Binder design against an OsmC family protein from Myxococcia

Target sequence: MSDPKTRYHAHGVTAPGGEARITTLAATIPFDGSPTMGEEVPGPAHLLASALAACVLKNVERFSHMMPFKYSAAAVDVVLERQESPPRIVRATYTLEVDTDEPRARCQLLHRNITKFGTISNTLARACELSGTTRVRRSGGSVEELDPPASGEG

Starting binder sequence: MLSREEKAEILEREMAEVGRELGYDRLEVRAYSDEDDPDAEVANVVRFTLRAGDEPPLFVFLNAADYDTPDDLRRAARDEARAVHADAVAE

Predicted structure:
């Protein structure tokens, strides 16, 4: 039968008025289950954006072991854009910032690998436009924006 | 239908060939497994390490499972190696 390593579970509850939570593993995430957007807790689109953010950051750590790649911190901002009719996400954009003194060529490889691998990002790329930029913060305080990954087509 | 082993052999052979065209004379291969990545996000990823003299090595990552035909595998190896090489030598 199926391999439990490829299955992920979440349990959700709600009540009248939209007070709601999601439980997954040991974590509990309050969310806004009301038909109007609240301002205190995430709604479904915020949770989707959060999943992409987590995917990107997890892959930074994963490739830090695989390349290897030394870094001291990483942060990502994700924006999802929704159209009204039919309602769906049409664009996902992330900006990744990595604190590292690795040579630019190594940073460029990290950026390429992040754009290429990732279960959540690959899933979203089938459903909407997905794009990302990566910036590198150096220990001296400067910030460099990396180039889009080269295509290699000759 | 190509087996996993057949796909890996095609990738390795083509990577060695394109590596030589790019000026690299040595190739090392490392395959990642479920043990390396329990979440299976990079399971079946292969790291190719291209070397030339004392220069820093070039690391090229591919997942053989992403490609179904020998022509697609060869194209992937060549395109990926060229792209990573171009980024490494960019000024």
């Amino acid at each position: 039968m199926s391999d439990p390593k490829t299955r992920y579970h979440a349990h959700g509850v709600t009540a009248p008025g939209g007070e709601a939570r999601i439980t997954t593993l040991a974590a509990t995430i309050p969310f806004d289950g009301s038909p109007t957007m609240g301002e205190e807790v995430p709604g479904p689109a915020h949770l989707l954006a959060s999943a992409l953010a987590a995917c990107v950051l997890k892959n930074v750590e994963r490739f830090s072991h695989m390349m290897p790649f030394k870094y001291s911190a990483a942060a990502v901002d994700v924006v999802l854009e929704r159209q009204e009719s039919p309602p769906r996400i049409v664009r996902a954009t992330y900006t990744l910032e990595v604190d590292t003194d690795e040579p630019r060529a190594r940073c460029q490889l990290l950026h390429r690998n992040i754009t290429k691998f990732g279960t959540i990002s690959n899933t979203l790329a089938r459903a909407c436009e997905l794009s990302g930029t990566t910036r590198v913060r150096r220990s001296g305080g400067s910030v460099e924006e990396l180039d889009p990954p080269a295509s290699g087509e000759g | 239908m190509l087996s996993r082993e057949e796909k890996a052999e095609i990738l390795e052979r083509e990577m060695a060939e394109v590596g030589r065209e790019l000026g690299y004379d040595r190739l090392e291969v490392r395959a990642y497994s479920d043990e390396d990545d329990p979440d299976a996000e990079v399971a079946n990823v292969v790291r190719f390490t291209l070397r030339a003299g004392d220069e820093p090595p070039l690391f090229v990552f591919l997942n053989a499972a992403d490609y179904d035909t020998p022509d697609d595998l060869r194209r992937a190896a060549r395109d990926e190696a060229r792209a990573v090489h171009a980024d490494a030598v960019a000024e």

All structures and binding effects here are model predictions, and experiments might show something different.

Trial 1. Asp37Ile, Glu41Arg and Asp87Glu together leave computed binding about level with the starting design, which remains the reference. The binder's loop residues Asp37 and Glu41 both form salt bridges with target Arg62. Ile37 lies against target Met66 instead, while Arg41 only grazes target Asn122, giving up hydrogen bonds to Asn59 and Thr119. In binder helix 2, Glu87 adds a salt bridge to target Arg112 and a hydrogen bond to the Ala150 backbone. Gains and losses may cancel.

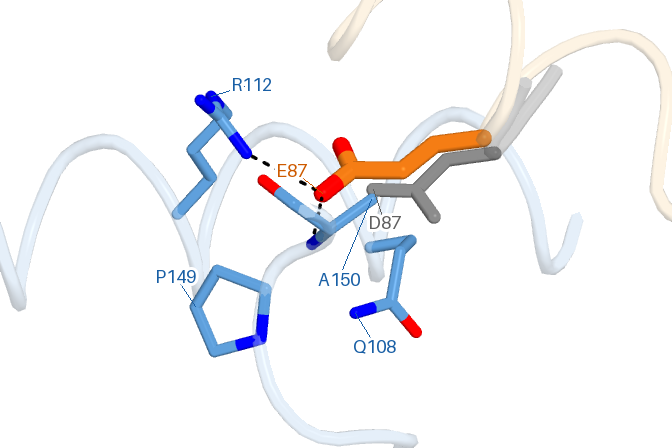
Asp87Glu near target Gln108, Arg112, Pro149 and Ala150, with the old side chain gray, the new one orange and target residues blue. In every panel, a dashed line is a polar contact in that particular model; the text counts only contacts that most of the models share.

Trial 2. Leu62Asp is predicted to impair binding severely. Leu62, in binder strand 3, only brushes target Lys116, yet with aspartate the complex cannot be placed reliably. So slight a contact does not explain the loss; the leucine may support the binder's own fold, where a charge would be costly.

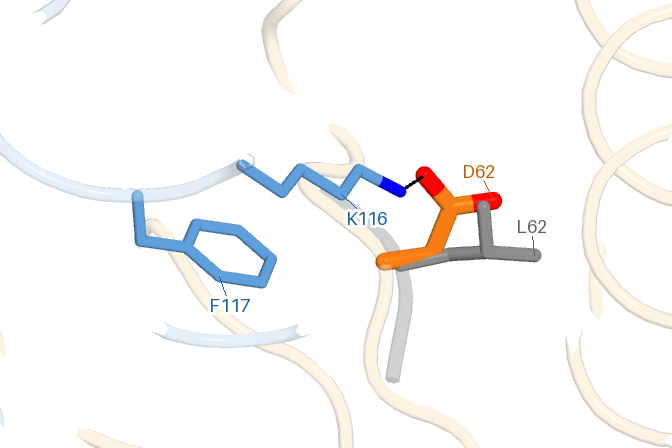
Leu62Asp beside target Lys116 and Phe117.

Trial 3. Arg47Lys outperforms the reference in silico. In binder strand 2, arginine hydrogen-bonds to the backbone of target Met66, whereas lysine reaches the backbones of both Met66 and Met67. Its compact amino group plausibly fits better among the carbonyls at the end of this target helix. Binder Phe59 also gains contact with target Leu109. This design becomes the reference.

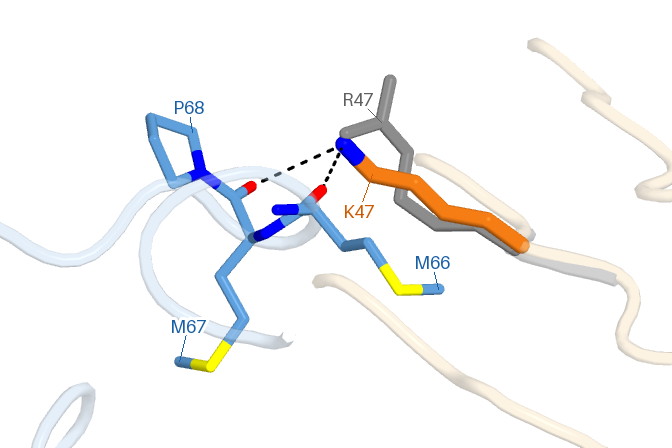
Arg47Lys with target Met66, Met67 and Pro68.

Trial 4. With Pro38Gly and Glu91Gln, computed binding goes up sharply. At the binder's C-terminus, Gln91 keeps the glutamate's contacts with target Arg104 and Ala105, adds Gln108 and hydrogen-bonds to Arg104. Loop residue Pro38 skims target Lys5, while Gly38 has no lasting contact. Nearby, binder Asp37 and Asp39 lose salt bridges to target Arg62 and Lys58, respectively. The better-anchored terminus or the more flexible loop could be responsible, and both substitutions enter the reference.

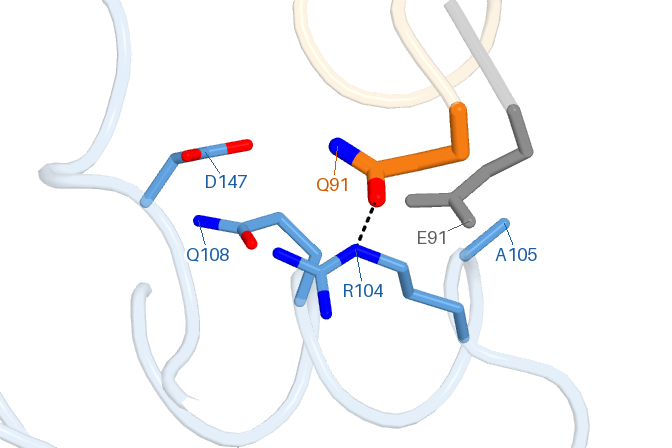
Glu91Gln with target Arg104, Ala105, Gln108 and Asp147.

Trial 5. Val45Ile makes no appreciable difference to predicted binding. The larger side chain in binder strand 2 turns glancing contacts with target Met66 and Phe117 into fuller ones, but filling this space apparently adds little. The reference keeps valine.

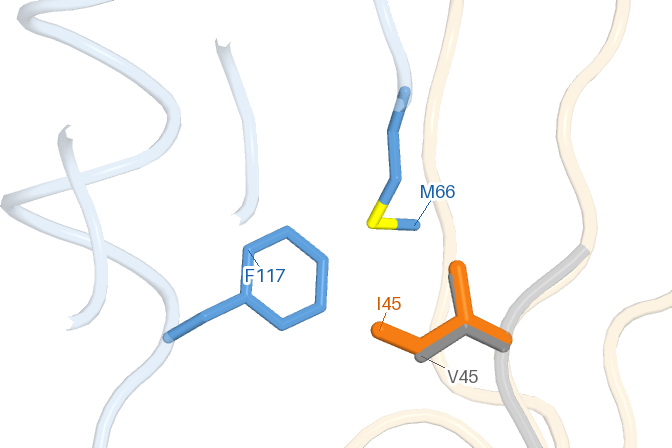
Val45Ile beside target Met66 and Phe117.

Trial 6. Asp79Asn, Glu80Leu and Asp87Ser together underperform the reference by a wide margin in silico, and no dependable binding geometry emerges. All three remove negative charge from binder helix 2. In the reference, Asp79 sits close to the like-charged target Glu153, but Glu80 forms salt bridges with Arg112 and Lys116, and Asp87 with Arg112. Leaving those basic target residues without partners is a likely cause.

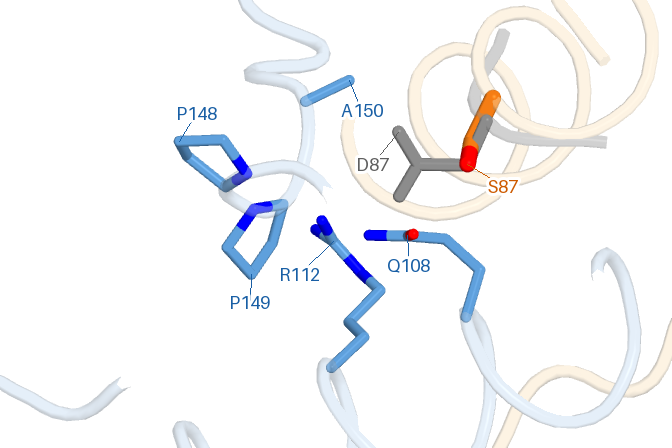
Asp87Ser, laid onto the reference pose, with target Gln108, Arg112, Pro148, Pro149 and Ala150.

Trial 7. Glu80Ala alone sends computed binding steeply down. The model no longer settles on a placement for the binder. Alanine has neither the charge nor the reach to pair with target Arg112 and Lys116, which suggests that these salt bridges anchor helix 2. Losing Glu80 could be enough to account for trial 6.

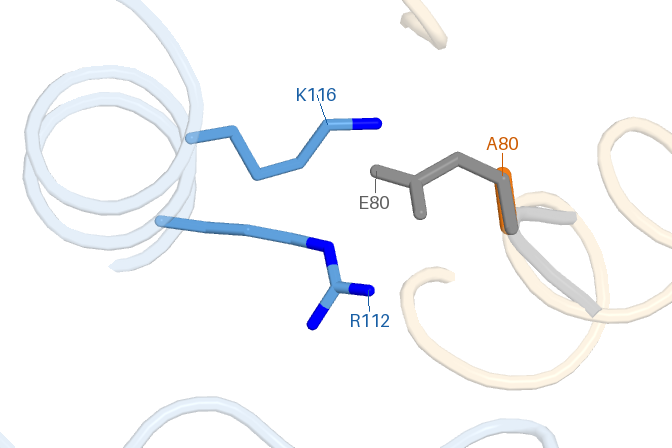
Glu80Ala, laid onto the reference pose, with target Arg112 and Lys116.

Trial 8. Val45Ile with Asp79Arg leaves predicted binding essentially unchanged. Ile45 again rests against target Met66 and Phe117. Arg79 keeps contact with target Gly152 and removes the like-charge pairing with Glu153, though it forms no salt bridge, and binder Ala83 loses touch with target Ser151. Since Val45Ile was neutral alone, the charge reversal seems to matter little here. Neither is kept.

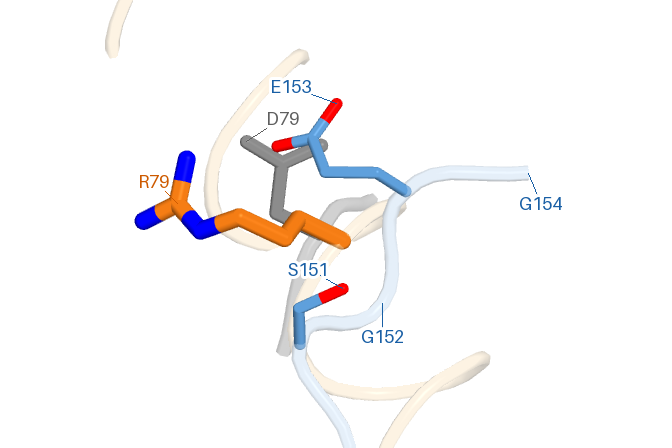
Asp79Arg beside target Ser151, Gly152, Glu153 and Gly154.

Trial 9. Val84Leu is predicted to impair binding greatly. Valine in binder helix 2 meets target Leu109, and leucine extends to Arg112 as well. Further along, however, binder Asp87 loses its hold on target Ala150, and Gln91 its hydrogen bond to target Arg104. The extra bulk probably nudges the helix out of position, costing more than the new contact provides.

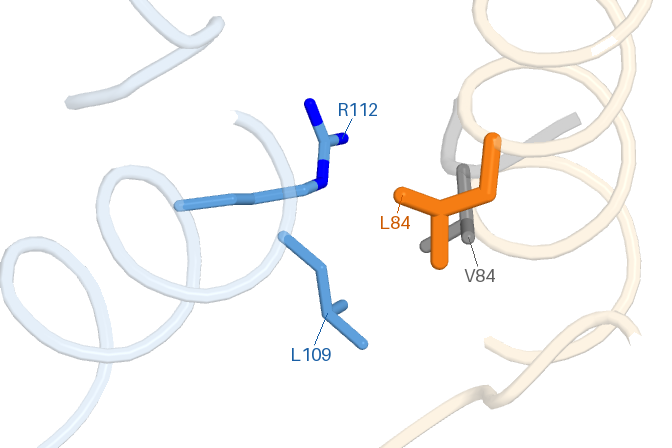
Val84Leu against target Leu109 and Arg112.

Trial 10. Computed binding goes down with Val45Trp, Phe61Ile and Asp87Tyr. Trp45 spreads over target Arg62, Phe63, Met66 and Phe117. In binder strand 3, Phe61 fits among target Phe63, Met66, Met67 and Phe117, and the smaller Ile61 no longer reaches Met67. Tyr87 retains the hydrogen bond to the target Ala150 backbone but forfeits the Arg112 salt bridge. Binder Lys47 also loses its bond to Met67. The broader tryptophan surface apparently cannot offset these losses, and the reference stands.

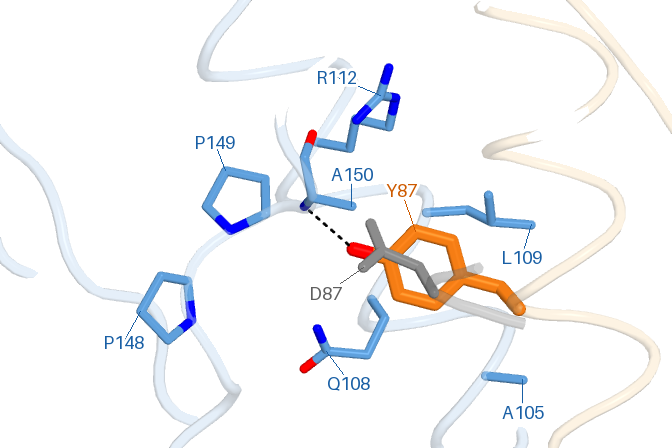
Asp87Tyr among target Ala105, Gln108, Leu109, Arg112, Pro148, Pro149 and Ala150.

Trial 11. Phe59Leu, Asp79Arg and His85Tyr together are predicted to improve binding. In binder strand 3, Leu59 keeps the phenylalanine's nonpolar contacts with target Met67 and Leu109 but drops Arg106. Arg79 behaves as in trial 8, and position 85 in helix 2 makes no sustained target contact with either side chain. A better leucine fit or an effect within the binder is possible, but the contacts do not settle it. All three carry into the new reference.

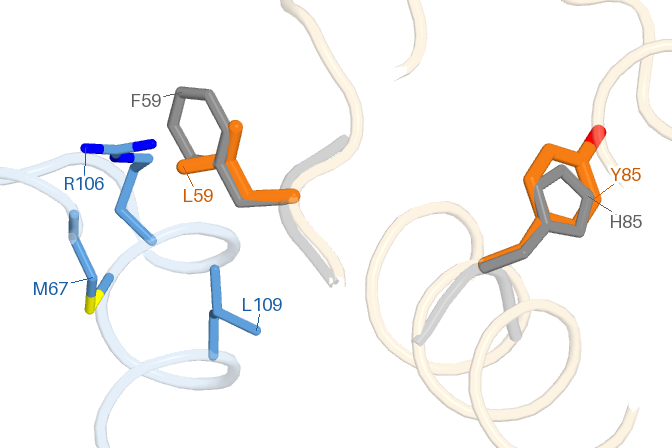
Phe59Leu and His85Tyr, with target Met67, Arg106 and Leu109.

Trial 12. Lys47Met, Leu59Tyr and Arg79Glu markedly underperform the reference in silico. Methionine cannot donate the lysine's hydrogen bonds to the target Met66 and Met67 backbones, and only grazes those residues. Tyr59 trades target Met67 for Arg106, and Glu79 puts negative charge back near target Glu153. Binder Ala83 and Val84 also lose contact with target Ala150 and Leu109, respectively. Any of the three substitutions could contribute.

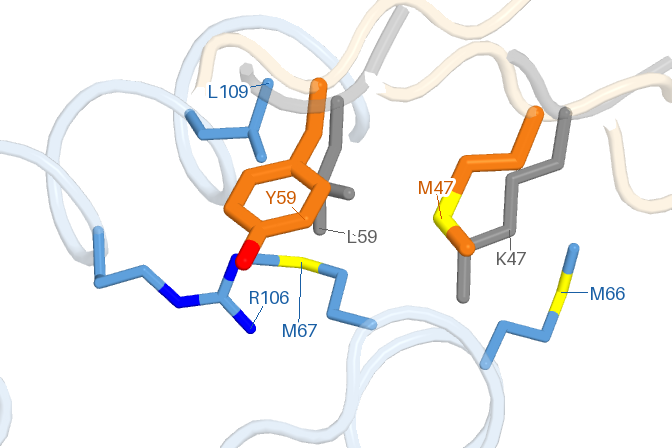
Leu59Tyr and Lys47Met with target Met66, Met67, Arg106 and Leu109.

Trial 13. Asn63Lys, Arg79Ala and Ala88Tyr bring a large drop in computed binding. Position 63 in binder strand 3 only skims target Phe117 before and after, and Ala79 keeps just a trace of the contact with target Gly152. Tyr88 newly reaches target Ala105 and Leu109, while binder Asp34 loses a salt bridge to target Lys5. As in trial 9, added bulk on helix 2 may disturb the fit, though this trial does not isolate it.

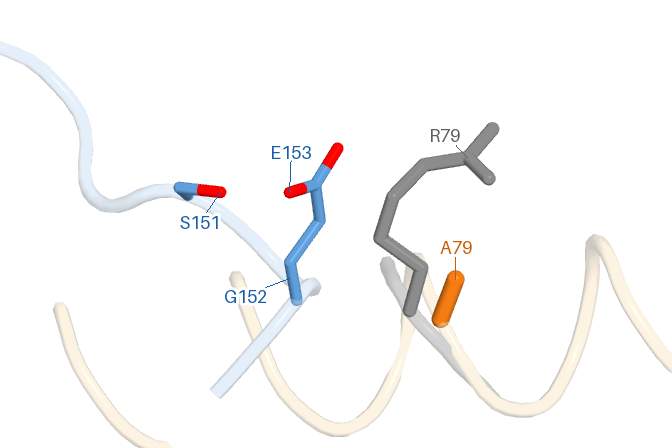
Arg79Ala beside target Ser151, Gly152 and Glu153.

Trial 14. Asn63Tyr with Gln91Leu is predicted to impair binding substantially. Tyr63 makes fuller contact with target Phe117. Leu91, however, touches only target Ala105, losing Gln108 and the hydrogen bond to Arg104. This fits a preference for a polar terminal residue, although both trials that replace Asn63 fare poorly, so that substitution may also matter.

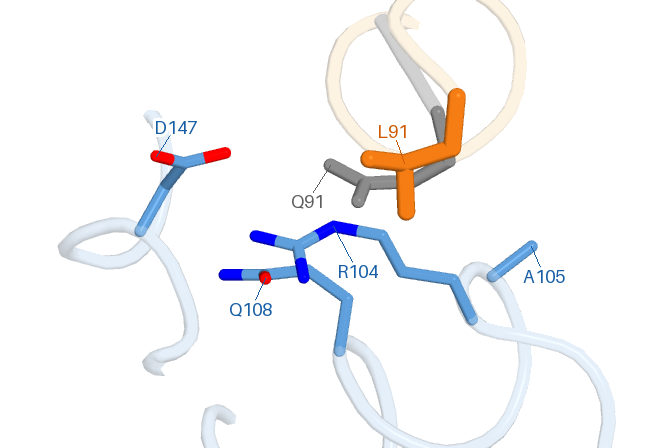
Gln91Leu with target Arg104, Ala105, Gln108 and Asp147.

Trial 15. Glu41Arg, Lys47Phe and Leu62Lys fall far below the reference in silico, with no trustworthy arrangement of the complex. Binder Glu41 lies against target Arg62 and hydrogen-bonds to Thr119, so arginine would bring like charges together. Phe47 cannot supply the hydrogen bonds to the target Met66 and Met67 backbones. Lys62 again puts a charge where trial 2 did. Their separate effects are unresolved.

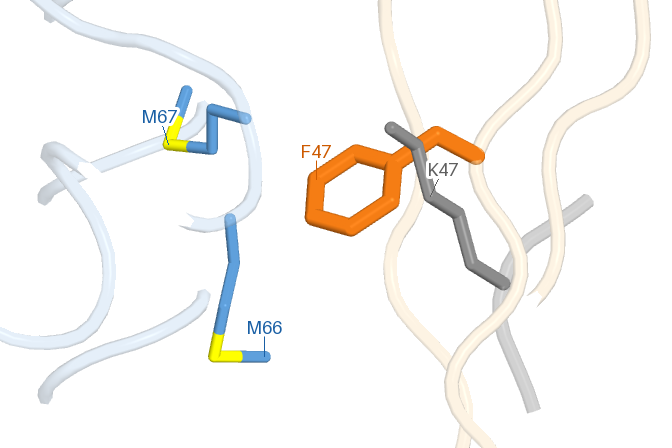
Lys47Phe beside target Met66 and Met67.

Trial 16. Computed binding goes down heavily with Glu41His, Glu80Gln and Ala83Leu, and the binder's position becomes uncertain. His41 removes a negative charge beside target Arg62, and Leu83 adds bulk where alanine meets target Ala150. Gln80 keeps the glutamate's length but cannot form salt bridges with target Arg112 and Lys116. That loss agrees with trial 7, although the other substitutions may share the cost.

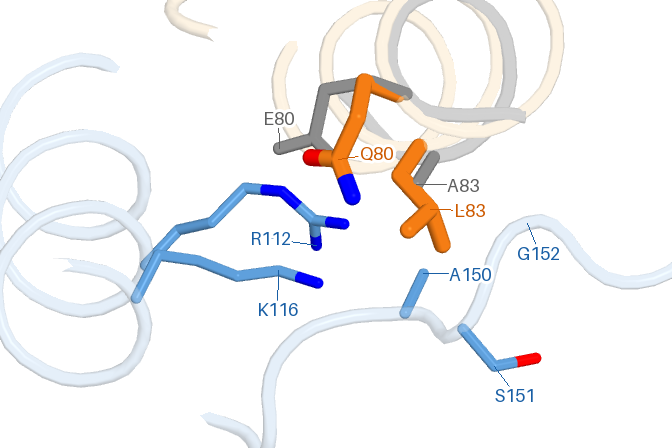
Ala83Leu and Glu80Gln, laid onto the reference pose, with target Arg112, Lys116, Ala150, Ser151 and Gly152.

The best design is the reference from trial 11, carrying Pro38Gly, Arg47Lys, Phe59Leu, Asp79Arg, His85Tyr and Glu91Gln. It far outperforms the starting design in silico, and its interface is modelled with confidence.

Final binder sequence: MLSREEKAEILEREMAEVGRELGYDRLEVRAYSDEDDGDAEVANVVKFTLRAGDEPPLLVFLNAADYDTPDDLRRAARREARAVYADAVAQ

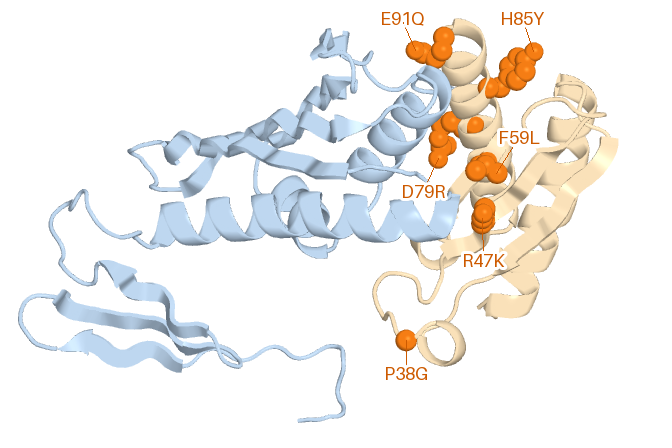
The whole final complex, with the target pale blue, the binder pale orange and side chains that differ from the start as orange spheres.

The predictions favor a binder that combines a nonpolar patch with precisely placed polar groups. Binder Phe61 and Leu59, helped by Tyr32, Val42 and Val45, cover the target surface formed by Phe63, Met66, Met67, Leu109 and Phe117. Lysine is preferred at 47, donating hydrogen bonds to the target Met66 and Met67 backbones. Helix 2 needs acidic side chains facing target Arg112 and Lys116, most clearly Glu80, supported by Asp87, with compact residues at 83 and 84. Gln91 engages target Arg104, and the acidic loop residues Asp39 and Glu41 sit by target Arg62.

The predictions argue against removing the charge at binder position 80, enlarging Val84 or putting a charge in place of Leu62. Combined substitutions also suggest avoiding nonpolar residues at 47 and 91, and extra bulk at 83 and 88. Added contact alone, as with isoleucine at 45, brings no computed gain.